# Design review: a minibinder for an EthD domain-containing protein

The target was an EthD domain-containing protein from the Terrabacteria group.

Target sequence: MGKISLIPPLNPCKEGFHMLTILVTTKKKNVADGNKLWDKHRAYMEASHKEFLITYSLSQGQELKNPFDPNSAPTGNTMFVLNECYKTSSDILKHWNKTAAEWSDFNALIAWMQRPDTKVVTLHDGLIRNSLFQESHVSIC

Starting binder sequence: SPKEEKIKLSKEIIELTISNLEKYMAKQSKRPANWTEEQHIKVKSHAVNVFLYVLKNAIIMAKERGVDVTEYEKIYEELKNS

Co-folded model of the target and the binder:
């Protein structure tokens, strides 16, 4: 029987690591197709990036008319936020190269992002400046 | 050595990216039946730009690590302008 850790899980996306972030805002009519494509993306990433992808998340929510008031009315747009954490900038380049070359639905996802009612903002290489739940002990001495 | 491994990785990324761009262009030469010509051009152009972005940054990284990238830069310019 294996040893069970009682220490809370640490955040593996450490300071100095690199984040790819893609923010997509689109009309409600595009959401169902997007959900299907992003589900296929997750499956591809799980199968193909296991050795170098640190964390992966896709979140979805309503865009609000006032970004400073969480009680403000919805705009009618849905927001998707993809975050992918990697150890190095080179791993982000490996991700793009691998995905564009190998993933059978890559062109379909790109076409979805290029729909007329869709806005995309990409942080291609975000340096992780702050990350909580890191190991705080000095282990060298 | 860690430096030699970083240099090796830099060259491998460049070579793989060139190969994959060529494969992508060959694979994507036909327009899917349910796409307009405009949609096909935009998707294809975006995918090519992704490979060019990867190639440019891989060359910059290799150059910073002391690799002679002269031929890679020449290939990049040819691909960019094609």
């Amino acid at each position: 029987m294996g040893k069970i850790s009682l220490i809370p899980p640490l955040n593996p996306c450490k300071e100095g690591f690199h984040m790819l972030t893609i923010l997509v805002t689109t009309k409600k009519k595009n959401v169902a197709d997007g959900n299907k494509l992003w589900d296929k993306h997750r499956a591809y990433m799980e199968a193909s990036h296991k050795e170098f992808l640190i964390t992966y998340s896709l979140s979805q929510g309503q865009e609000l008319k006032n970004p400073f008031d969480p009680n403000s009315a919805p705009t009618g747009n849905t927001m998707f936020v993809l975050n992918e954490c990697y150890k190095t900038s080179s791993d982000i380049l490996k991700h793009w190269n691998k995905t564009a070359a190998e993933w059978s639905d890559f062109n379909a996802l790109i076409a979805w992002m290029q729909r007329p009612d869709t806005k995309v903002v990409t942080l291609h290489d975000g340096l992780i400046r702050n990350s909580l739940f890191q190991e705080s002990h000095v282990s060298i001495c | 050595s860690p430096k030699e491994e970083k240099i090796k990785l830099s060259k491998e990324i460049i070579e793989l990216t060139i190969s994959n761009l060529e494969k992508y262009m060959a694979k994507q030469s036909k327009r899917p039946a349910n796409w307009t010509e405009e949609q096909h051009i935009k998707v294809k152009s975006h995918a090519v730009n992704v490979f060019l972005y990867v190639l440019k940054n891989a060359i910059i990284m290799a150059k910073e690590r002391g690799v002679d990238v002269t031929e890679y830069e020449k290939i990049y310019e040819e691909l960019k302008n094609s």

All structures and outcomes here were predicted by computation, and none was measured in the laboratory.

## The binder's helices and connecting loop

The first candidate combined Phe51Met and Val54Trp in the binder's second helix, and scored below the starting design, which served as the initial reference. Neither binder could be placed reliably on the target, so contacts offered no explanation.

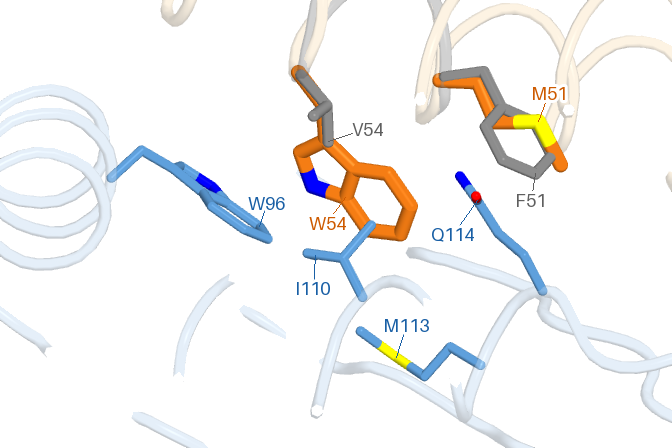
Val54Trp and Phe51Met near target Trp96, Ile110, Met113 and Gln114, with the old binder laid onto the new pose (old side chains gray, new ones orange, target residues blue). These views use one predicted model apiece and draw its polar contacts as dashes; the text goes by what most predictions agree on, which may be fewer bonds.

Tyr24Phe and Gln28Phe, in the first helix, were disfavored by the calculation. Both removed polar groups, but the binding mode remained uncertain, and so did the cause.

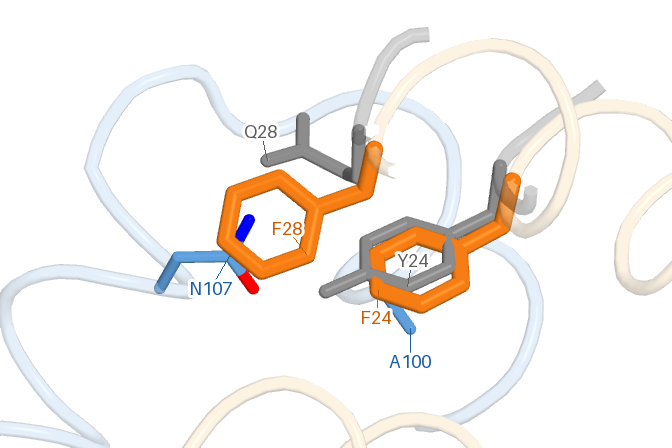
Tyr24Phe and Gln28Phe, with target Ala100 and Asn107.

Leu16Ser and Gln28Met in the first helix, with Trp35Met in the loop, gave a much higher predicted affinity and became the reference. The model now settled on a definite pose: Ser16 hydrogen-bonded to target Asn97, while Met35 rested against target Asn107 and Met28 grazed it. A small hydroxyl plausibly suited the Asn97 amide better than leucine did, though no single change could be credited.

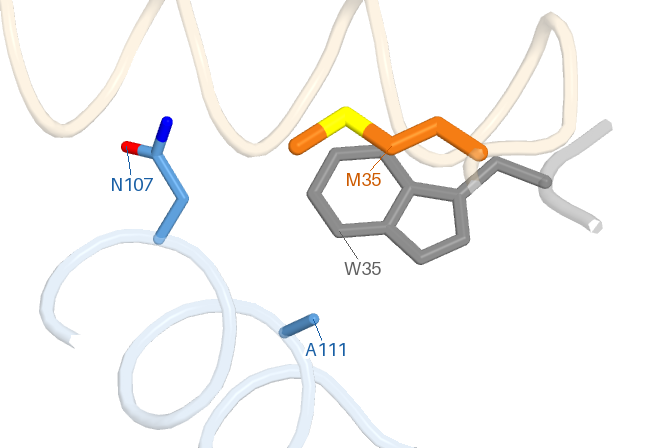
Trp35Met, with target Asn107 and Ala111.

Val43Ile and Ala58Leu, in the second helix, had a strongly negative predicted effect. Val43 had nestled among target Asn107, Ile110 and Ala111, its backbone bonded to Gln114, and Ala58 had just reached target Leu93. With both enlarged, the pose became uncertain, perhaps because one site lacked room.

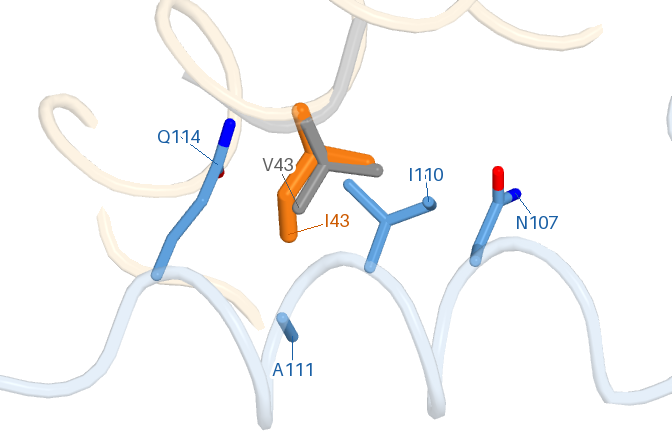
Val43Ile, with target Asn107, Ile110, Ala111 and Gln114.

A candidate carrying Ile13Ala, Lys42Ile and Asn57Leu scored far below the reference. Ile13 had brushed target Ser90, Leu93 and Asn97, the Lys42 backbone had bonded to target Gln114, and Asn57 had leaned on target Leu93. No dependable pose survived, and the loss could not be traced to one of these scattered sites.

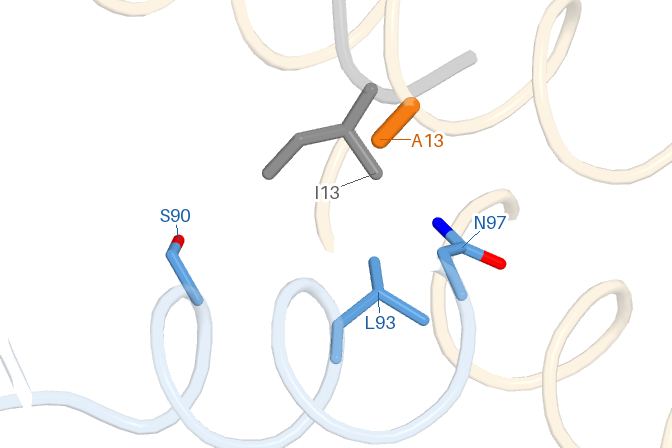
Ile13Ala, with target Ser90, Leu93 and Asn97.

## Around target Lys94, Trp96 and Gln114

Leu9Glu with Val50Ile was favored by the calculation, and both changes entered the reference. Leu9 had only skimmed target Ser90, whereas Glu9 hydrogen-bonded to it and formed a salt bridge with target Lys94, despite the like charge of nearby Asp91. Ile50 kept valine's contact with target Trp96 and also reached Phe106. Elsewhere, binder Ile13 met Lys94 and binder Val54 left Trp96. Better polar pairing, fuller aromatic coverage or both may have helped.

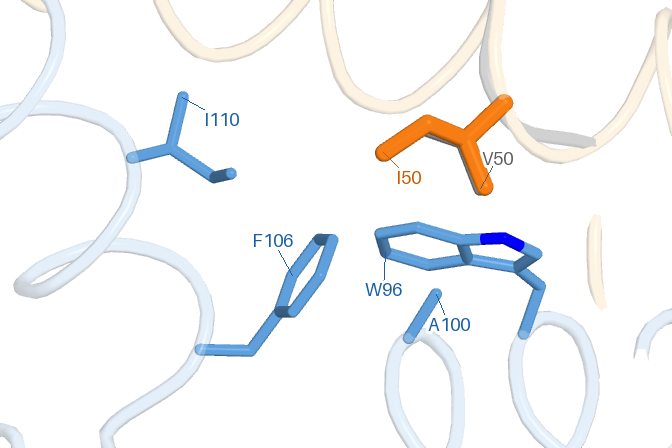
Val50Ile, with target Trp96, Ala100, Phe106 and Ile110.

With Lys42Gln and Ala58Phe, predicted affinity was much lower. Gln42 kept the backbone hydrogen bond to target Gln114 but no longer lay against that residue. Phe58 pressed on target Leu93, while binder Glu9 lost its bond to target Ser90. The bulky ring may have shifted that end of the interface.

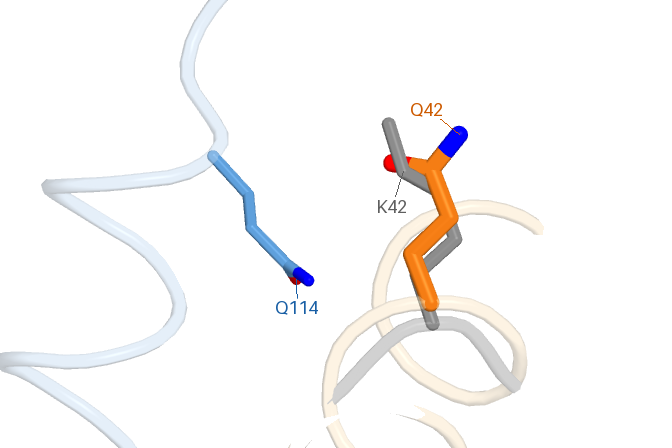
Lys42Gln, with target Gln114.

## Around target Asn97, Ser90 and Ile110

Ser16His and Thr17Ser together scored below the reference. Both original hydroxyls had hydrogen-bonded to target Asn97, which their replacements only grazed. Binder Asn20 switched to that residue's backbone, and binder Phe51 lost contact with target Ala101. A new bond from the binder's Ile13 backbone to Asn97 apparently did not compensate.

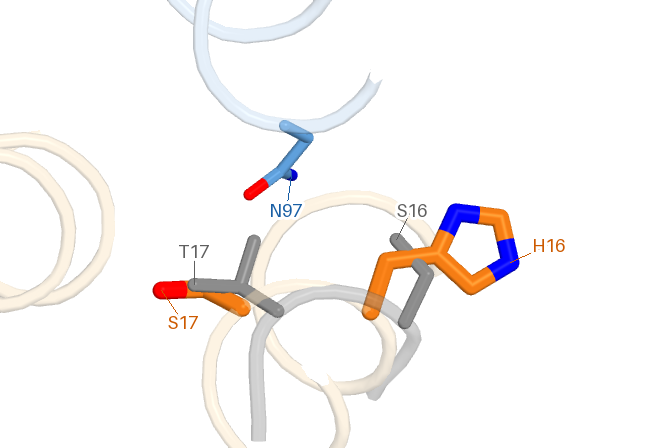
Ser16His and Thr17Ser, with target Asn97.

The pairing of Glu9Tyr and Val43Phe was strongly disfavored. Tyr9 lay against target Ser90 and Lys94 and hydrogen-bonded to Asp91, but a neutral ring could not keep the salt bridge. Phe43 lost valine's contact with target Ile110 and the backbone bond to Gln114, and binder Tyr24 parted from target Asn107. Phenylalanine may have been too large to sit where valine had.

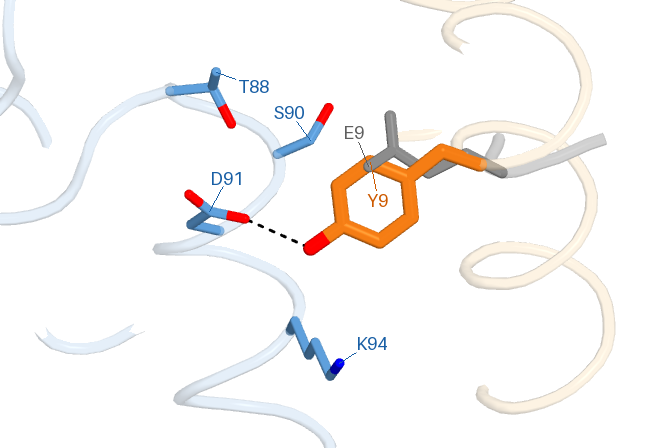
Glu9Tyr, with target Thr88, Ser90, Asp91 and Lys94.

For His46Pro and Met61Leu, both in the second helix, the predicted effect was negative. Met61 had stretched across target Ser89, Ser90 and Leu93, while the shorter leucine scarcely reached Ser90. Pro46 preserved histidine's contact with target Ile110, but the backbone bond from binder Val43 to target Gln114 disappeared, possibly because proline distorted the helix.

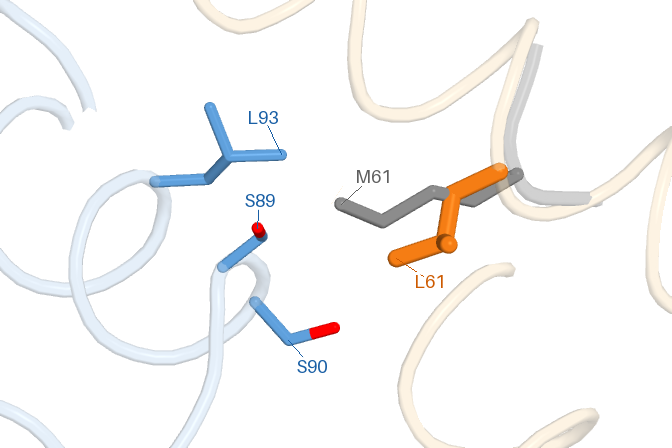
Met61Leu, with target Ser89, Ser90 and Leu93.

Asn20Lys and Val43Met lowered predicted affinity sharply. Like asparagine, Lys20 bonded to target Asn97 and touched Ala101, and it added a salt bridge to Glu102. Met43, however, lost target Ala111 and the backbone bond to Gln114, while binder Tyr24 and Met35 no longer fitted snugly against target Asn107. Disruption around position 43 may have outweighed the new charge pair.

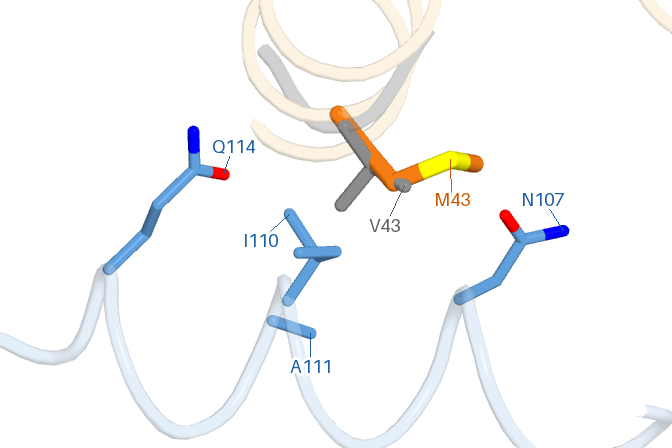
Val43Met, with target Asn107, Ile110, Ala111 and Gln114.

Ser16Glu, Thr17Ile and Ser29Val produced a candidate that scored far below the reference. Glu16 made only glancing contact with target Asn97, and Ile17 offered it a nonpolar surface, so neither kept its predecessor's hydrogen bond. Binder Glu9 also lost its bond to target Ser90. Loop position 29 had no lasting target contact in either form, making the lost polar pairing the likelier cause.

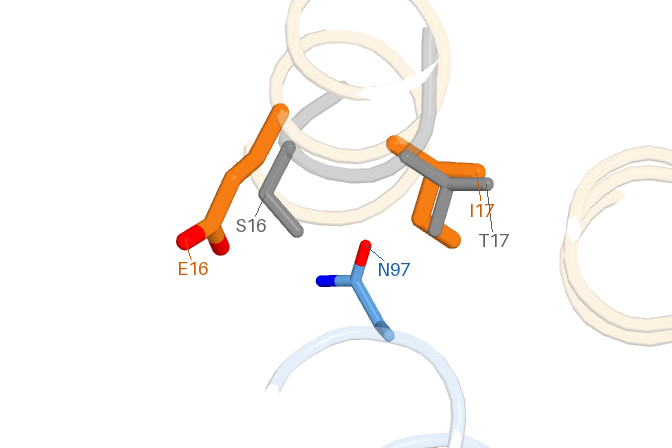
Thr17Ile and Ser16Glu, with target Asn97.

## The aromatic patch at target Trp96 and Phe106

Ile50Val with Tyr53Asn left predicted affinity essentially unchanged, and the reference was retained. Here valine reached both target Trp96 and Phe106, as isoleucine had. Asn53 gave up tyrosine's contacts with target Leu93 and Trp96, but binder Val54 returned to Trp96, which may have offset the loss.

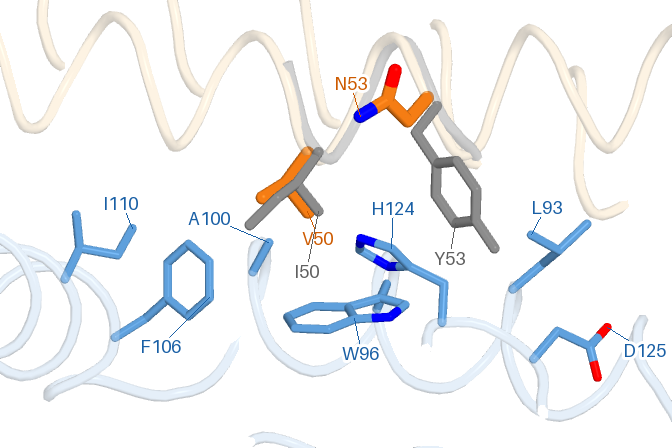
Ile50Val and Tyr53Asn, with target residues including Leu93, Trp96 and Phe106.

Combining Glu9Asp, Ile50Val and Phe51Met had a large negative predicted effect. Asp9 kept the hydrogen bond to target Ser90 and the salt bridge to Lys94. Val50 lost target Phe106, Met51 held target Ala100 but not Ala101, and binder Tyr53 left target Trp96. Since valine at 50 had just been tolerated, the shorter acid, the missing ring or the combination seemed more likely responsible.

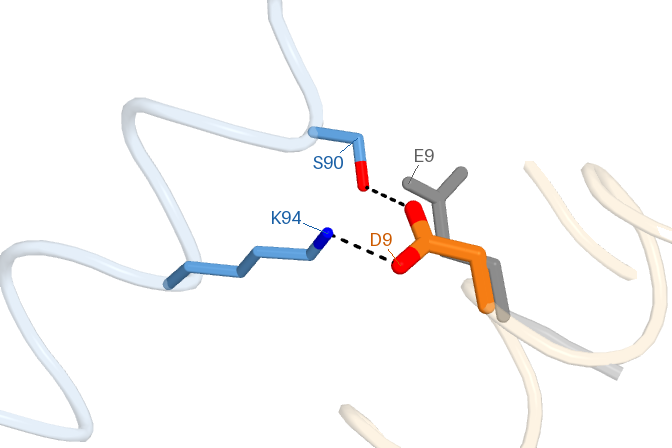
Glu9Asp, with target Ser90 and Lys94.

The candidate with Ser10Leu and Ala47Val scored above the reference and replaced it. Val47 sat firmly against target Phe106, which alanine had hardly reached, plausibly filling a small hydrophobic gap. Leu10 brushed target Ser90, where serine had made no steady contact, and binder Lys6 gained a hydrogen bond to Ser90. Binder Glu9 lost its salt bridge to target Lys94, suggesting that this pair was dispensable.

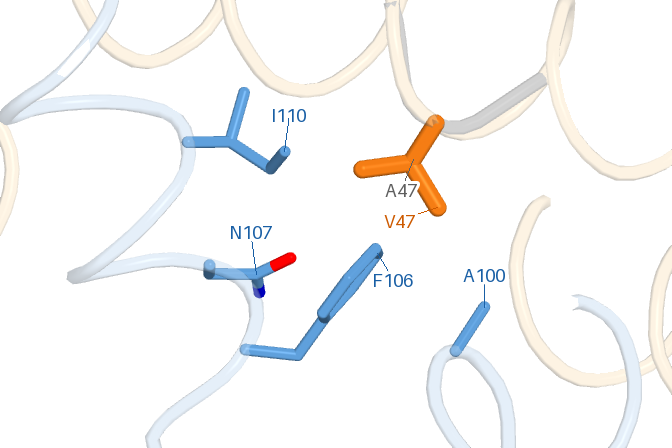
Ala47Val, with target Ala100, Phe106, Asn107 and Ile110.

## The target helix from Asn107 to Gln114

With Tyr24Asn and Val47Ile, predicted affinity was lower. Tyr24 had lain against target Asn107 and hydrogen-bonded to it, whereas Asn24 seemed too short to engage the target. Binder Met35 lost Asn107 as well. Ile47 still met target Phe106, so the uncovered Asn107 offered the more evident explanation.

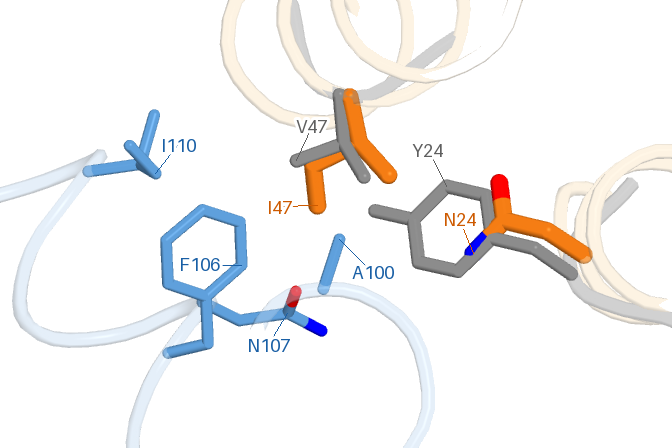
Val47Ile and Tyr24Asn, with target Ala100, Phe106, Asn107 and Ile110.

Ile13Ser and Val43Gln were heavily disfavored by the calculation. Ser13 lost isoleucine's contact with target Ser90, and Gln43 retained only Ala111 among valine's target partners. The hydrogen bonds from binder Glu9 to Ser90 and from binder Tyr24 to target Asn107 also vanished, suggesting that the nonpolar residues had helped position their polar neighbors.

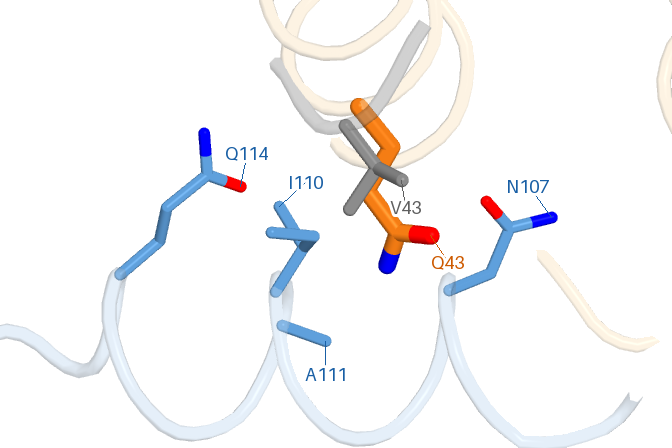
Val43Gln, with target Asn107, Ile110, Ala111 and Gln114.

His46Ile and Tyr53Met scored about level with the reference and were not carried forward. Ile46 kept target Ile110 and added Gln114, although binder Lys42 and Val43 lost their backbone bonds to Gln114. Met53 held target Trp96 but not Leu93. Gains and losses may have roughly cancelled.

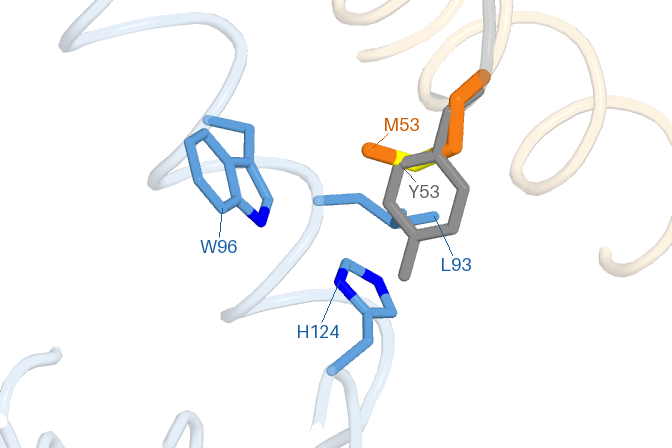
Tyr53Met, with target Leu93, Trp96 and His124.

## The interface as a whole

The best design was the reference established by Ser10Leu and Ala47Val, which also carried Leu9Glu, Leu16Ser, Gln28Met, Trp35Met and Val50Ile. Its interface was confidently modelled, and its predicted affinity was far higher than that of the start.

Final binder sequence: SPKEEKIKELKEIIESTISNLEKYMAKMSKRPANMTEEQHIKVKSHVVNIFLYVLKNAIIMAKERGVDVTEYEKIYEELKNS

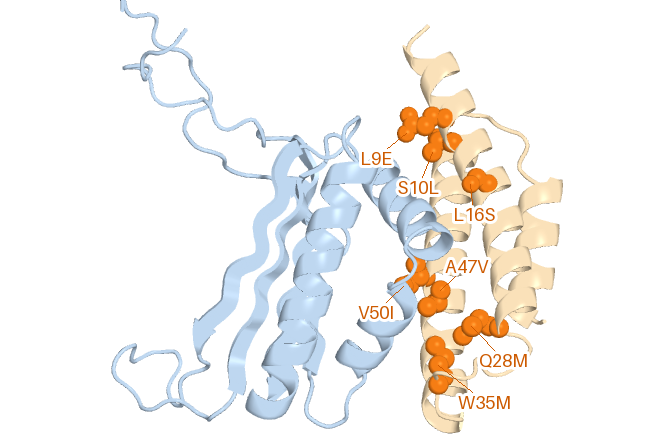
The final complex, with the target pale blue, the binder pale orange and side chains that differ from the start as orange spheres.

The predictions favored a first helix that supplied hydrogen-bond partners: Ser16, Thr17 and Asn20 for target Asn97, and Lys6 and Glu9 for target Ser90, with nonpolar Ile13 alongside on the binder. Target Asn107 was best covered by the long side chains of binder Tyr24 and loop residue Met35.

On the second helix, they favored closely fitted nonpolar side chains: Val43 among target Asn107, Ile110 and Ala111, Val47 against target Phe106, and Ile50 spanning target Trp96 and Phe106. Binder Phe51 covered target Ala100 and Ala101, and binder Met61 reached target Ser89 and Ser90. Binder position 53 appeared more permissive, and position 46 accepted isoleucine.

Because changes always came in groups, individual preferences remained inferences. The clearest warning was at binder position 43, where every candidate that replaced valine scored far lower. The calculation also disfavored candidates with bulk at 58, proline at 46, short polar residues at 13 or 24, or replacements at 16 and 17. Overall, it tended to favor a snug fit and intact hydrogen bonds to target Asn97 over an added salt bridge.